A minibinder against a Deinococcus pentapeptide repeat protein

The target was a pentapeptide repeat protein from Deinococcus, or possibly one domain of it, and the binder was a miniprotein of 73 residues. All structures and binding effects described here were computed, and none was measured.

Target sequence: MNAINASHALDLLRSGQPLQYMHVDTLDLHRLASDDQTGIHVSIIARDSRIDTLDSSSLVFHRPVIFERCHLGTAFCWATYFLAGAEFIECTFDGPVTFECGGHNEPPAAFVLNACTFTHFVNFFDCWYPGPVLIRSCHFDAGSNLLGNIDQPFVTSFEIPPVIGGNTGILSIDGG

Starting design: MKKKYRVRIRYKGKEYVFKVTAYSKHPNPIKDVRFAIMLFIRQLGYNVRSERAMFKFLEENPEVEIEVEEIKE

The predicted pose of the binder on its target:
Amino acid sequence: MNAINASHALDLLRSGQPLQYMHVDTLDLHRLASDDQTGIHVSIIARDSRIDTLDSSSLVFHRPVIFERCHLGTAFCWATYFLAGAEFIECTFDGPVTFECGGHNEPPAAFVLNACTFTHFVNFFDCWYPGPVLIRSCHFDAGSNLLGNIDQPFVTSFEIPPVIGGNTGILSIDGG
Amino acid sequence: MKKKYRVRIRYKGKEYVFKVTAYSKHPNPIKDVRFAIMLFIRQLGYNVRSERAMFKFLEENPEVEIEVEEIKE
Repeated sequence: MNAINASHALDLLRSGQPLQYMHVDTLDLHRLASDDQTGIHVSIIARDSRIDTLDSSSLVFHRPVIFERCHLGTAFCWATYFLAGAEFIECTFDGPVTFECGGHNEPPAAFVLNACTFTHFVNFFDCWYPGPVLIRSCHFDAGSNLLGNIDQPFVTSFEIPPVIGGNTGILSIDGG
Repeated sequence: MKKKYRVRIRYKGKEYVFKVTAYSKHPNPIKDVRFAIMLFIRQLGYNVRSERAMFKFLEENPEVEIEVEEIKE
């Protein structure tokens, strides 16, 4: 696995190249947007890589976001809109993870968690998912509020029934 | 179809103006005003990474004035 600095990782992504076999300390995706915009118009693709801190807070992704077989330390996806969908496949998150106030995947684009392990609480506070959501074969070792907060204004809402199966851990914790 | 908002933020004698385009099918599209608040905070040199952190900033800086206006057309 090759250590690269954040600027080099961002240059690869900006040029449409995936991160593969890379170790990045902090991947701050705000640096892919212009000063006056929150829109990201390149696909974010990482495979077989380690990212110690991912920060996509308050960004709108117009292209797919794909992480496969990655190790992520902490993920700040607060108010992150995945308009073209996002896939996290066979990833391990060993720090805090938030997807709170996010979603916004435009049908038919999907939000997918498949075969992931989360060692900390996974926050879905106040999310809205108009497109498909598939959460399968994941380990939520400290649980999640994905299906919690029933009857609260900040409950995560789905316009299409989500496909949730084969998971471990409690998904109905209240709070966030 | 999209909704557009003009967000005016006044702080310490300066005015910051943002245009926000929100997905019109969202049950509460005015929530996208948070993008303007985040951009404002970032321009001040701070980095908030959670809903709680954003609200804590606003609580600690009550002099921040936020005005939202829907843009027609």

The starting design laid its first helix across a patch of target strands and loops. From this helix, Phe35 rested among the target's Thr38, Ser58, Val60 and Tyr81, with Met38 and Leu39 making further contacts nearby. The binder's Lys31 and Arg34 formed salt bridges with target Asp126, while its Asp32 and Arg42 hydrogen-bonded to target Tyr81 and His30, respectively.

In the loop before the helix, the binder's His26 and Pro27 lay against target Trp128. In the loop after it, Arg49 paired with target Asp55. The target's Trp78 was surrounded by the binder's Met38, Val48, Glu51 and Met54, the last two coming from the second helix.

Each variant carried one binder mutation and was compared with the working design, meaning the best design up to that point. The starting design was the first to hold that role.

1. R42G removed the side chain of Arg42, in the binder's first helix, which had leaned on target His30 and hydrogen-bonded to it. Predicted affinity fell sharply, and the variant could not be placed on the target with confidence. Glycine offers nothing to replace either interaction, and its flexibility also tends to weaken a helix. Either effect could have contributed.

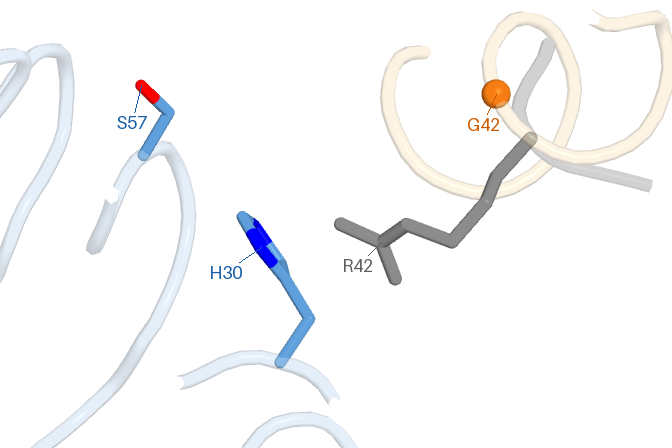
R42G is shown near target His30 and Ser57, with the old side chain in gray, the new residue in orange and the target's residues in blue. Each close-up shows one of several predicted models, with close polar atoms joined by dashes; only those that persist from model to model count as bonds in the text.

2. R49L put leucine in place of the loop residue Arg49, which had formed a salt bridge with target Asp55 and lain against both Asp55 and Phe76. Predicted binding was greatly reduced, and no reliable bound arrangement emerged. Leucine might suit an aromatic neighbour such as Phe76, but it cannot pair with a carboxylate. The polar end of the arginine was probably the important loss.

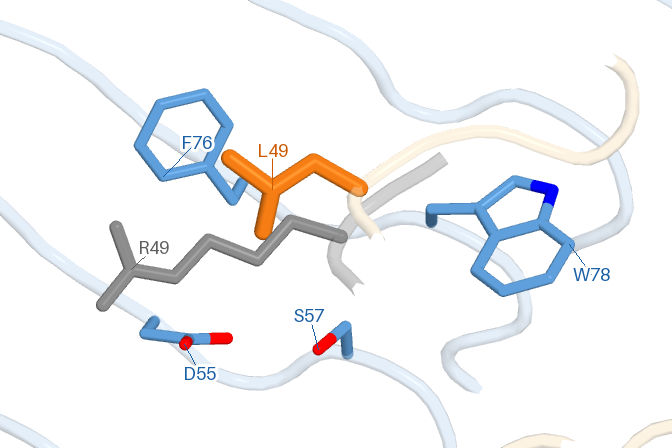
R49L is shown with target Asp55, Ser57, Phe76 and Trp78.

3. In R42V, valine replaced the arginine that contacted target His30. The result was a large decrease in predicted affinity, with the binder's position left uncertain. Valine supplies some nonpolar surface, but it is short, cannot hydrogen-bond through its side chain and is a poor helix former. It probably could not do the arginine's work across the gap to the target.

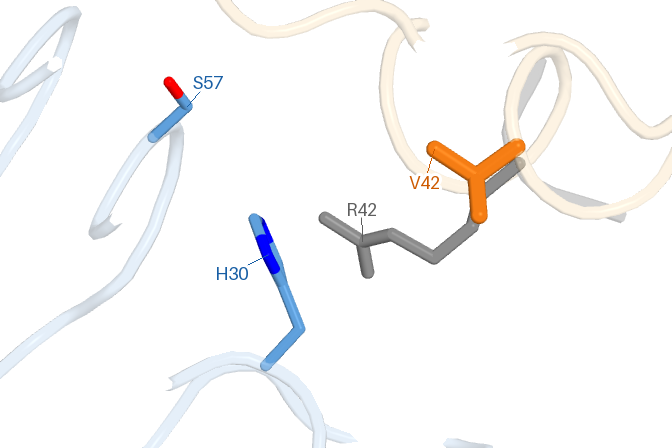
The R42V variant is laid onto the earlier design's pose, beside target His30 and Ser57.

4. H26Y exchanged His26, which had touched target His104 and Trp128 from the loop before the first helix, for tyrosine. Predicted affinity dropped steeply, and the modelling did not settle on a dependable complex. Tyrosine kept an aromatic ring at this position but made it larger and added a projecting hydroxyl. That rigid bulk may have been hard to accommodate, although there was no trustworthy structure in which to confirm a clash.

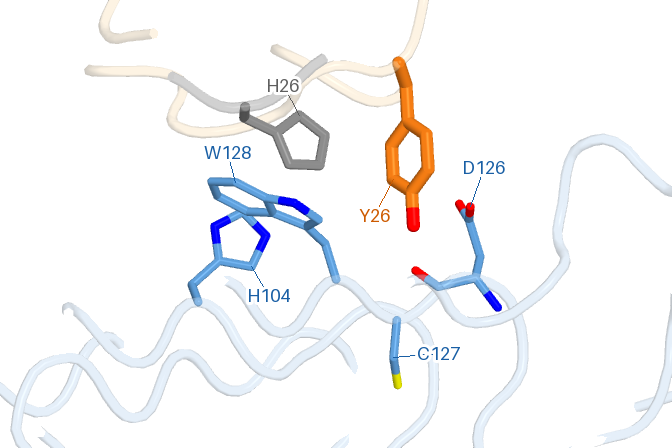
The H26Y variant is superimposed on the earlier design's pose, with target His104, Asp126, Cys127 and Trp128.

5. K25R changed the loop residue Lys25, which had only grazed target Trp128, to arginine. Although the charge was conserved, predicted binding was much reduced. The arginine did settle against Trp128, as a flat guanidinium group often does on an aromatic ring. Elsewhere, however, the binder's His26 left target His104, Asp32 no longer rested against Tyr81, and Arg42 lost its hydrogen bond to His30. The local gain may have come with a less favorable seating of the whole binder, but these changes do not clearly account for so large a fall.

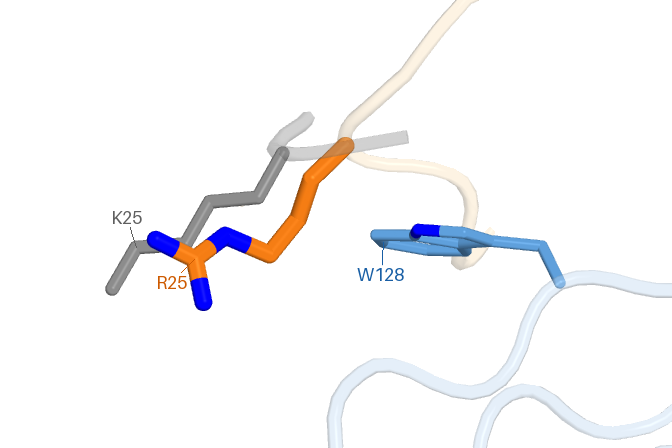
K25R is shown next to target Trp128.

6. K31E reversed the charge of Lys31, a first-helix residue that had formed a salt bridge with target Asp126. Predicted binding was essentially unchanged, and the mutation was not kept. The glutamate made only faint contact with target Tyr81 and His104. The binder's Asp32 lost its hold on Tyr81 and His26 parted from His104, while Lys2 gained a salt bridge with target Glu106, Tyr23 met Tyr81 and Arg34 met Trp78. The original salt bridge thus appeared dispensable, perhaps because these new contacts compensated for it.

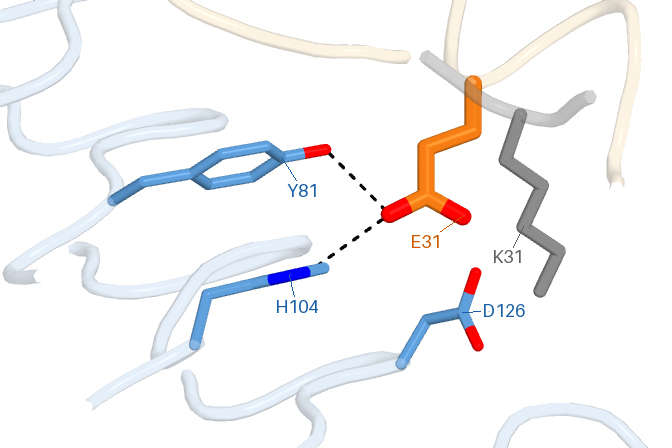
K31E is shown with target Tyr81, His104 and Asp126.

7. R34E made a similar charge reversal one helical turn further along, where Arg34 had lain against target Ala79 and Cys101 and paired with Asp126. Predicted affinity decreased drastically, and no convincing docking was found. Both this mutation and K31E removed a partner of Asp126, so that loss alone seems an incomplete explanation. Arg34 also fitted against the target's surface, and glutamate probably gave up that fit while bringing a negative charge near target Asp126 and Glu100.

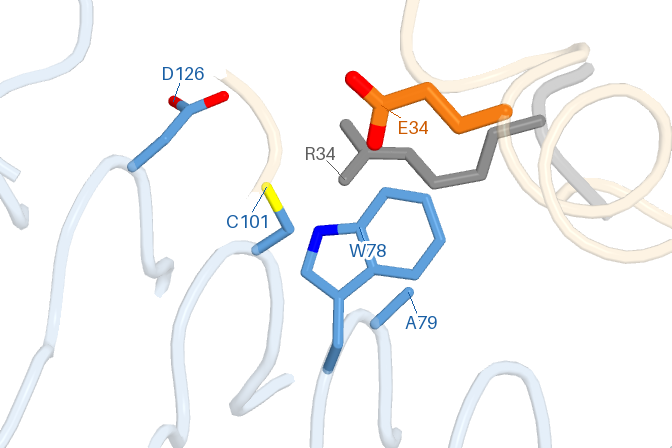
R34E is shown among target Trp78, Ala79, Cys101 and Asp126.

8. R49M substituted methionine for the arginine that engaged target Asp55 and Phe76. Predicted affinity fell a long way, leaving the bound orientation in doubt. Methionine is long and flexible, and so mimics the stem of arginine better than leucine does, but it has no charge or hydrogen-bond donor. Its similar outcome suggested that nonpolar reach was not enough beside Asp55.

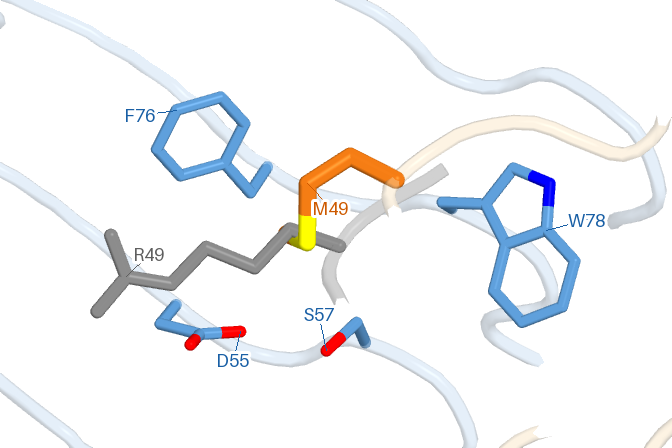
R49M is shown with target Asp55, Ser57, Phe76 and Trp78.

9. R42I placed isoleucine at the helical position from which arginine had reached target His30. Predicted binding was severely reduced, and the complex could not be modelled reliably. Adding hydrophobic bulk beyond that of valine did not help. Taken together, glycine, valine and isoleucine suggested that this site needed a long side chain with a polar tip, although none of them separated length from charge or hydrogen bonding.

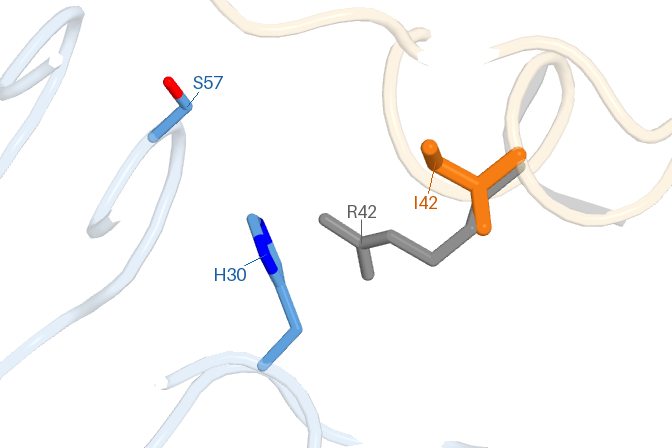
The R42I variant is overlaid on the earlier design's pose, near target His30 and Ser57.

10. L39Q replaced Leu39, which had rested on target Thr38 from the first helix, with glutamine. A large fall in predicted affinity followed. The glutamine merely brushed target Gln37, Thr38 and Ser58, and the binder's Glu51 lost its backbone hydrogen bond with target Glu100. Although this target loop is polar, threonine presents a methyl group that leucine can cover. The amide apparently surrendered that snug contact without finding a hydrogen bond in return.

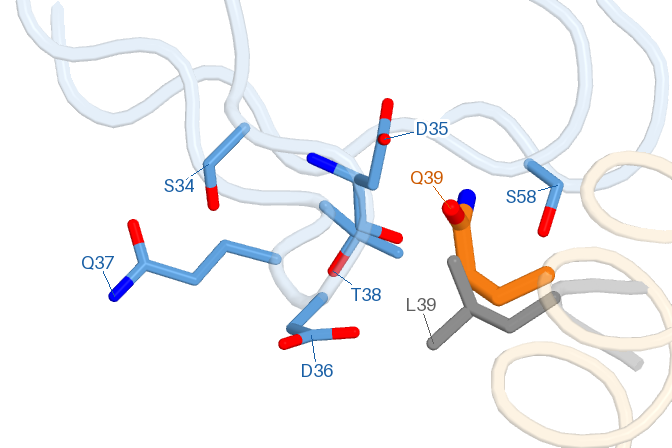
L39Q is shown with target Ser34, Asp35, Asp36, Gln37, Thr38 and Ser58.

11. L39N introduced asparagine in place of the same leucine next to target Thr38. Predicted binding was again heavily reduced, this time without a credible placement of the binder. Asparagine branches much as leucine does, but it is polar and less comfortable in a helix. The two amide variants together pointed to nonpolar character as the useful property at position 39.

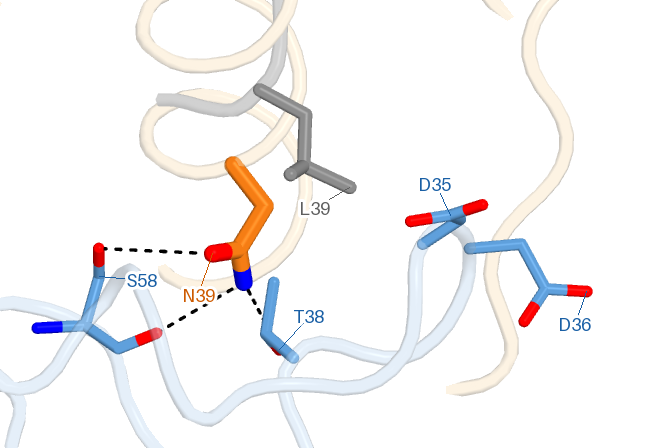
L39N is shown with target Asp35, Asp36, Thr38 and Ser58.

12. H26K put lysine where the binder's histidine had met target His104 and Trp128. Predicted affinity stayed about level, so the histidine was retained. The lysine made no lasting contact with the target. The binder's Lys2 paired with target Glu106 and Tyr23 reached Tyr81, while Asp32 no longer lay against Tyr81 and Glu51 lost its backbone hydrogen bond with Glu100. The histidine's contacts were evidently not essential, which suggested that tyrosine had been harmful through its own shape. A flexible lysine can turn toward solvent more easily than a rigid ring can.

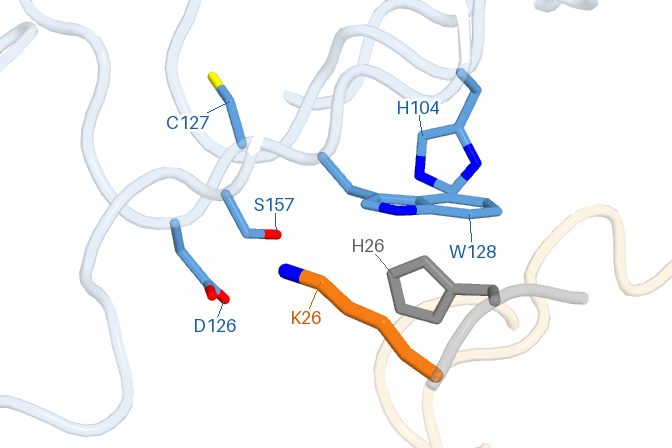
H26K is shown with target His104, Asp126, Cys127, Trp128 and Ser157.

13. R49N shortened the binder's partner for target Asp55 and Phe76 from arginine to asparagine. Predicted affinity decreased, though less than with leucine or methionine. The asparagine still touched Phe76, and the binder's Arg42 took over the salt bridge with Asp55, giving up its hydrogen bond to His30. The binder's Met38 and Tyr23 gained contact with target His30 and Tyr81, respectively, while His26 slipped off Trp128 and Asp32 no longer leaned on Tyr81. The recruitment of another arginine suggested that Asp55 favored a positive partner, and that a small polar residue allowed a partial rescue.

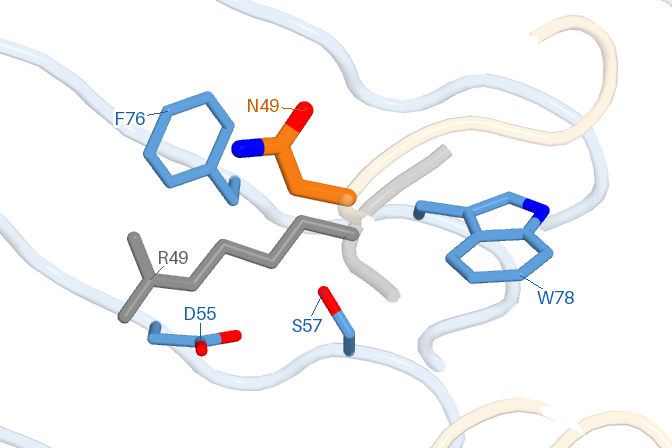
R49N is shown with target Asp55, Ser57, Phe76 and Trp78.

14. Q43K changed Gln43, a first-helix residue with no persistent target contact, to lysine. Predicted affinity rose, and this variant became the working design. The lysine formed a salt bridge with Asp36 in a target loop, while the binder's Glu51 lost its backbone hydrogen bond with Glu100. The likely benefit was that a long, positive side chain reached an acidic group from a position that had contributed little, with no direct contact of its own to sacrifice.

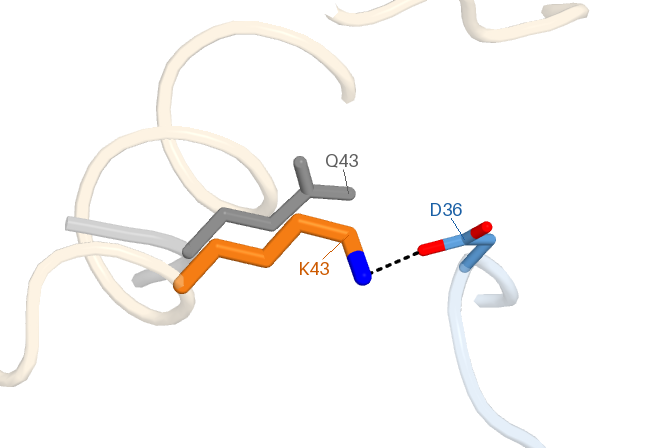
Q43K is shown beside target Asp36.

15. V48P, made on the design carrying Q43K, put proline in place of Val48, which had lain against target Trp78 from the loop between the helices. Predicted binding was improved, and the working design now carried both mutations. The proline itself made only slight contact with Trp78, and the binder's Glu51 moved off target Cys101. In the first helix, however, Arg34 settled against target Ala79 and gained a hydrogen bond to Tyr81, while Phe35 extended its contact to Leu59. Proline restricts the backbone, so it may have held the loop in a shape that seated the helix better.

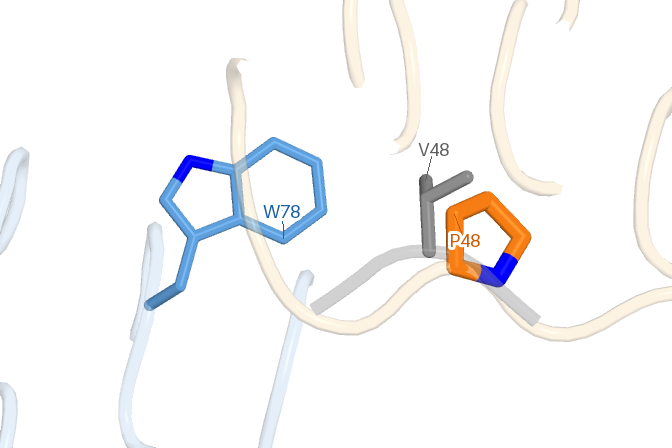
V48P is shown next to target Trp78.

16. R52K exchanged Arg52, which sat in the second helix without regularly touching the target, for lysine. There was no appreciable change in predicted affinity, and the mutation was not adopted. The lysine also stayed clear of the target, although the binder's Lys43 picked up a salt bridge with target Asp35. A swap that preserved charge away from the interface would be expected to matter little.

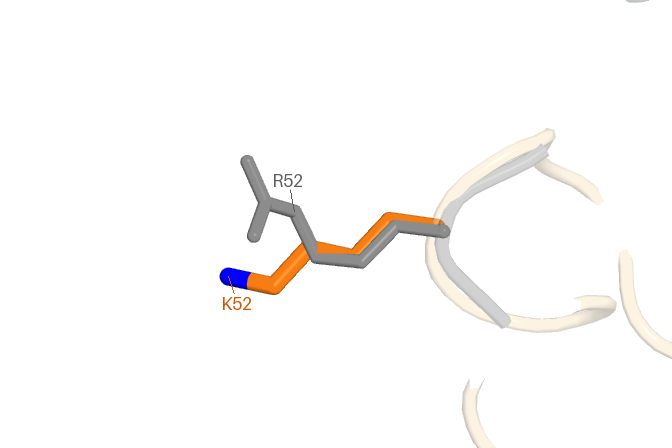
R52K is shown alone, with no target residue close enough to be drawn.

17. P27K replaced the loop residue Pro27, which had rested against target Trp128, with lysine. Predicted binding was effectively unchanged, and the proline stayed. The lysine only skimmed target Pro153, Val155 and Ser157, while the binder's Lys2 paired with target Glu106 and Tyr23 met Tyr81. The proline's contact with Trp128 was probably either minor or offset by these gains.

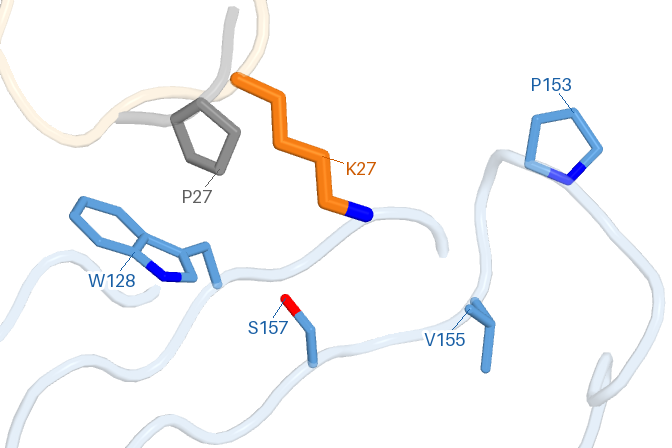
P27K is shown with target Trp128, Pro153, Val155 and Ser157.

The best design overall was the starting design with Q43K/V48P. Its predicted affinity was far higher than at the start, and its interface was modelled with confidence.

Final design: MKKKYRVRIRYKGKEYVFKVTAYSKHPNPIKDVRFAIMLFIRKLGYNPRSERAMFKFLEENPEVEIEVEEIKE

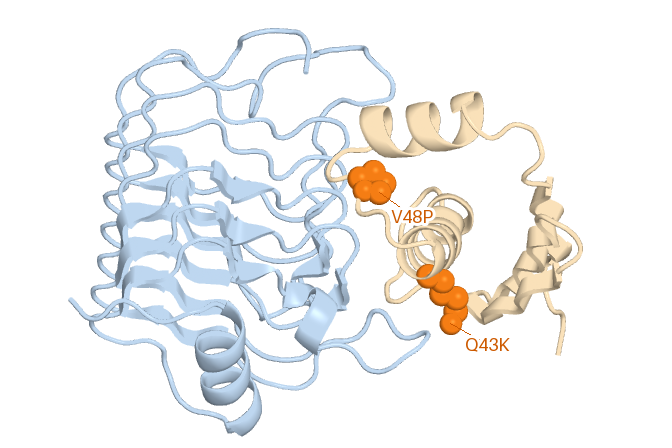
The whole final complex is shown with the target in pale blue, the binder in pale orange and the side chains that differ from the start as orange spheres.

For this target, the predictions favored long, positive side chains at particular binder positions around a nonpolar centre. In the final model, Arg34 lay against target Ala79 and Cys101 and hydrogen-bonded to Tyr81 and the Cys101 backbone. Arg42 rested on His30 and hydrogen-bonded to the Ser57 backbone. Arg49 paired with Asp28 and Asp55 beside Phe76, and Lys43 paired with Asp36.

At the centre, nonpolar Leu39 was favored against the target's Thr38 loop. The binder's Phe35 lay beside target Val60 and Tyr81, and Met38, Glu51 and Met54 surrounded Trp78, but these four residues were never mutated, so their importance rested on the models alone. Proline was preferred to valine at position 48, probably for its effect on the loop, while positions 26, 27, 31 and 52 each tolerated a substitution.

The predictions disfavored an acid at position 34, amides at 39, glycine or branched nonpolar residues at 42, and uncharged residues at 49, especially hydrophobic ones. In the loop facing target Trp128, they also argued against enlarging Lys25 to arginine or His26 to tyrosine.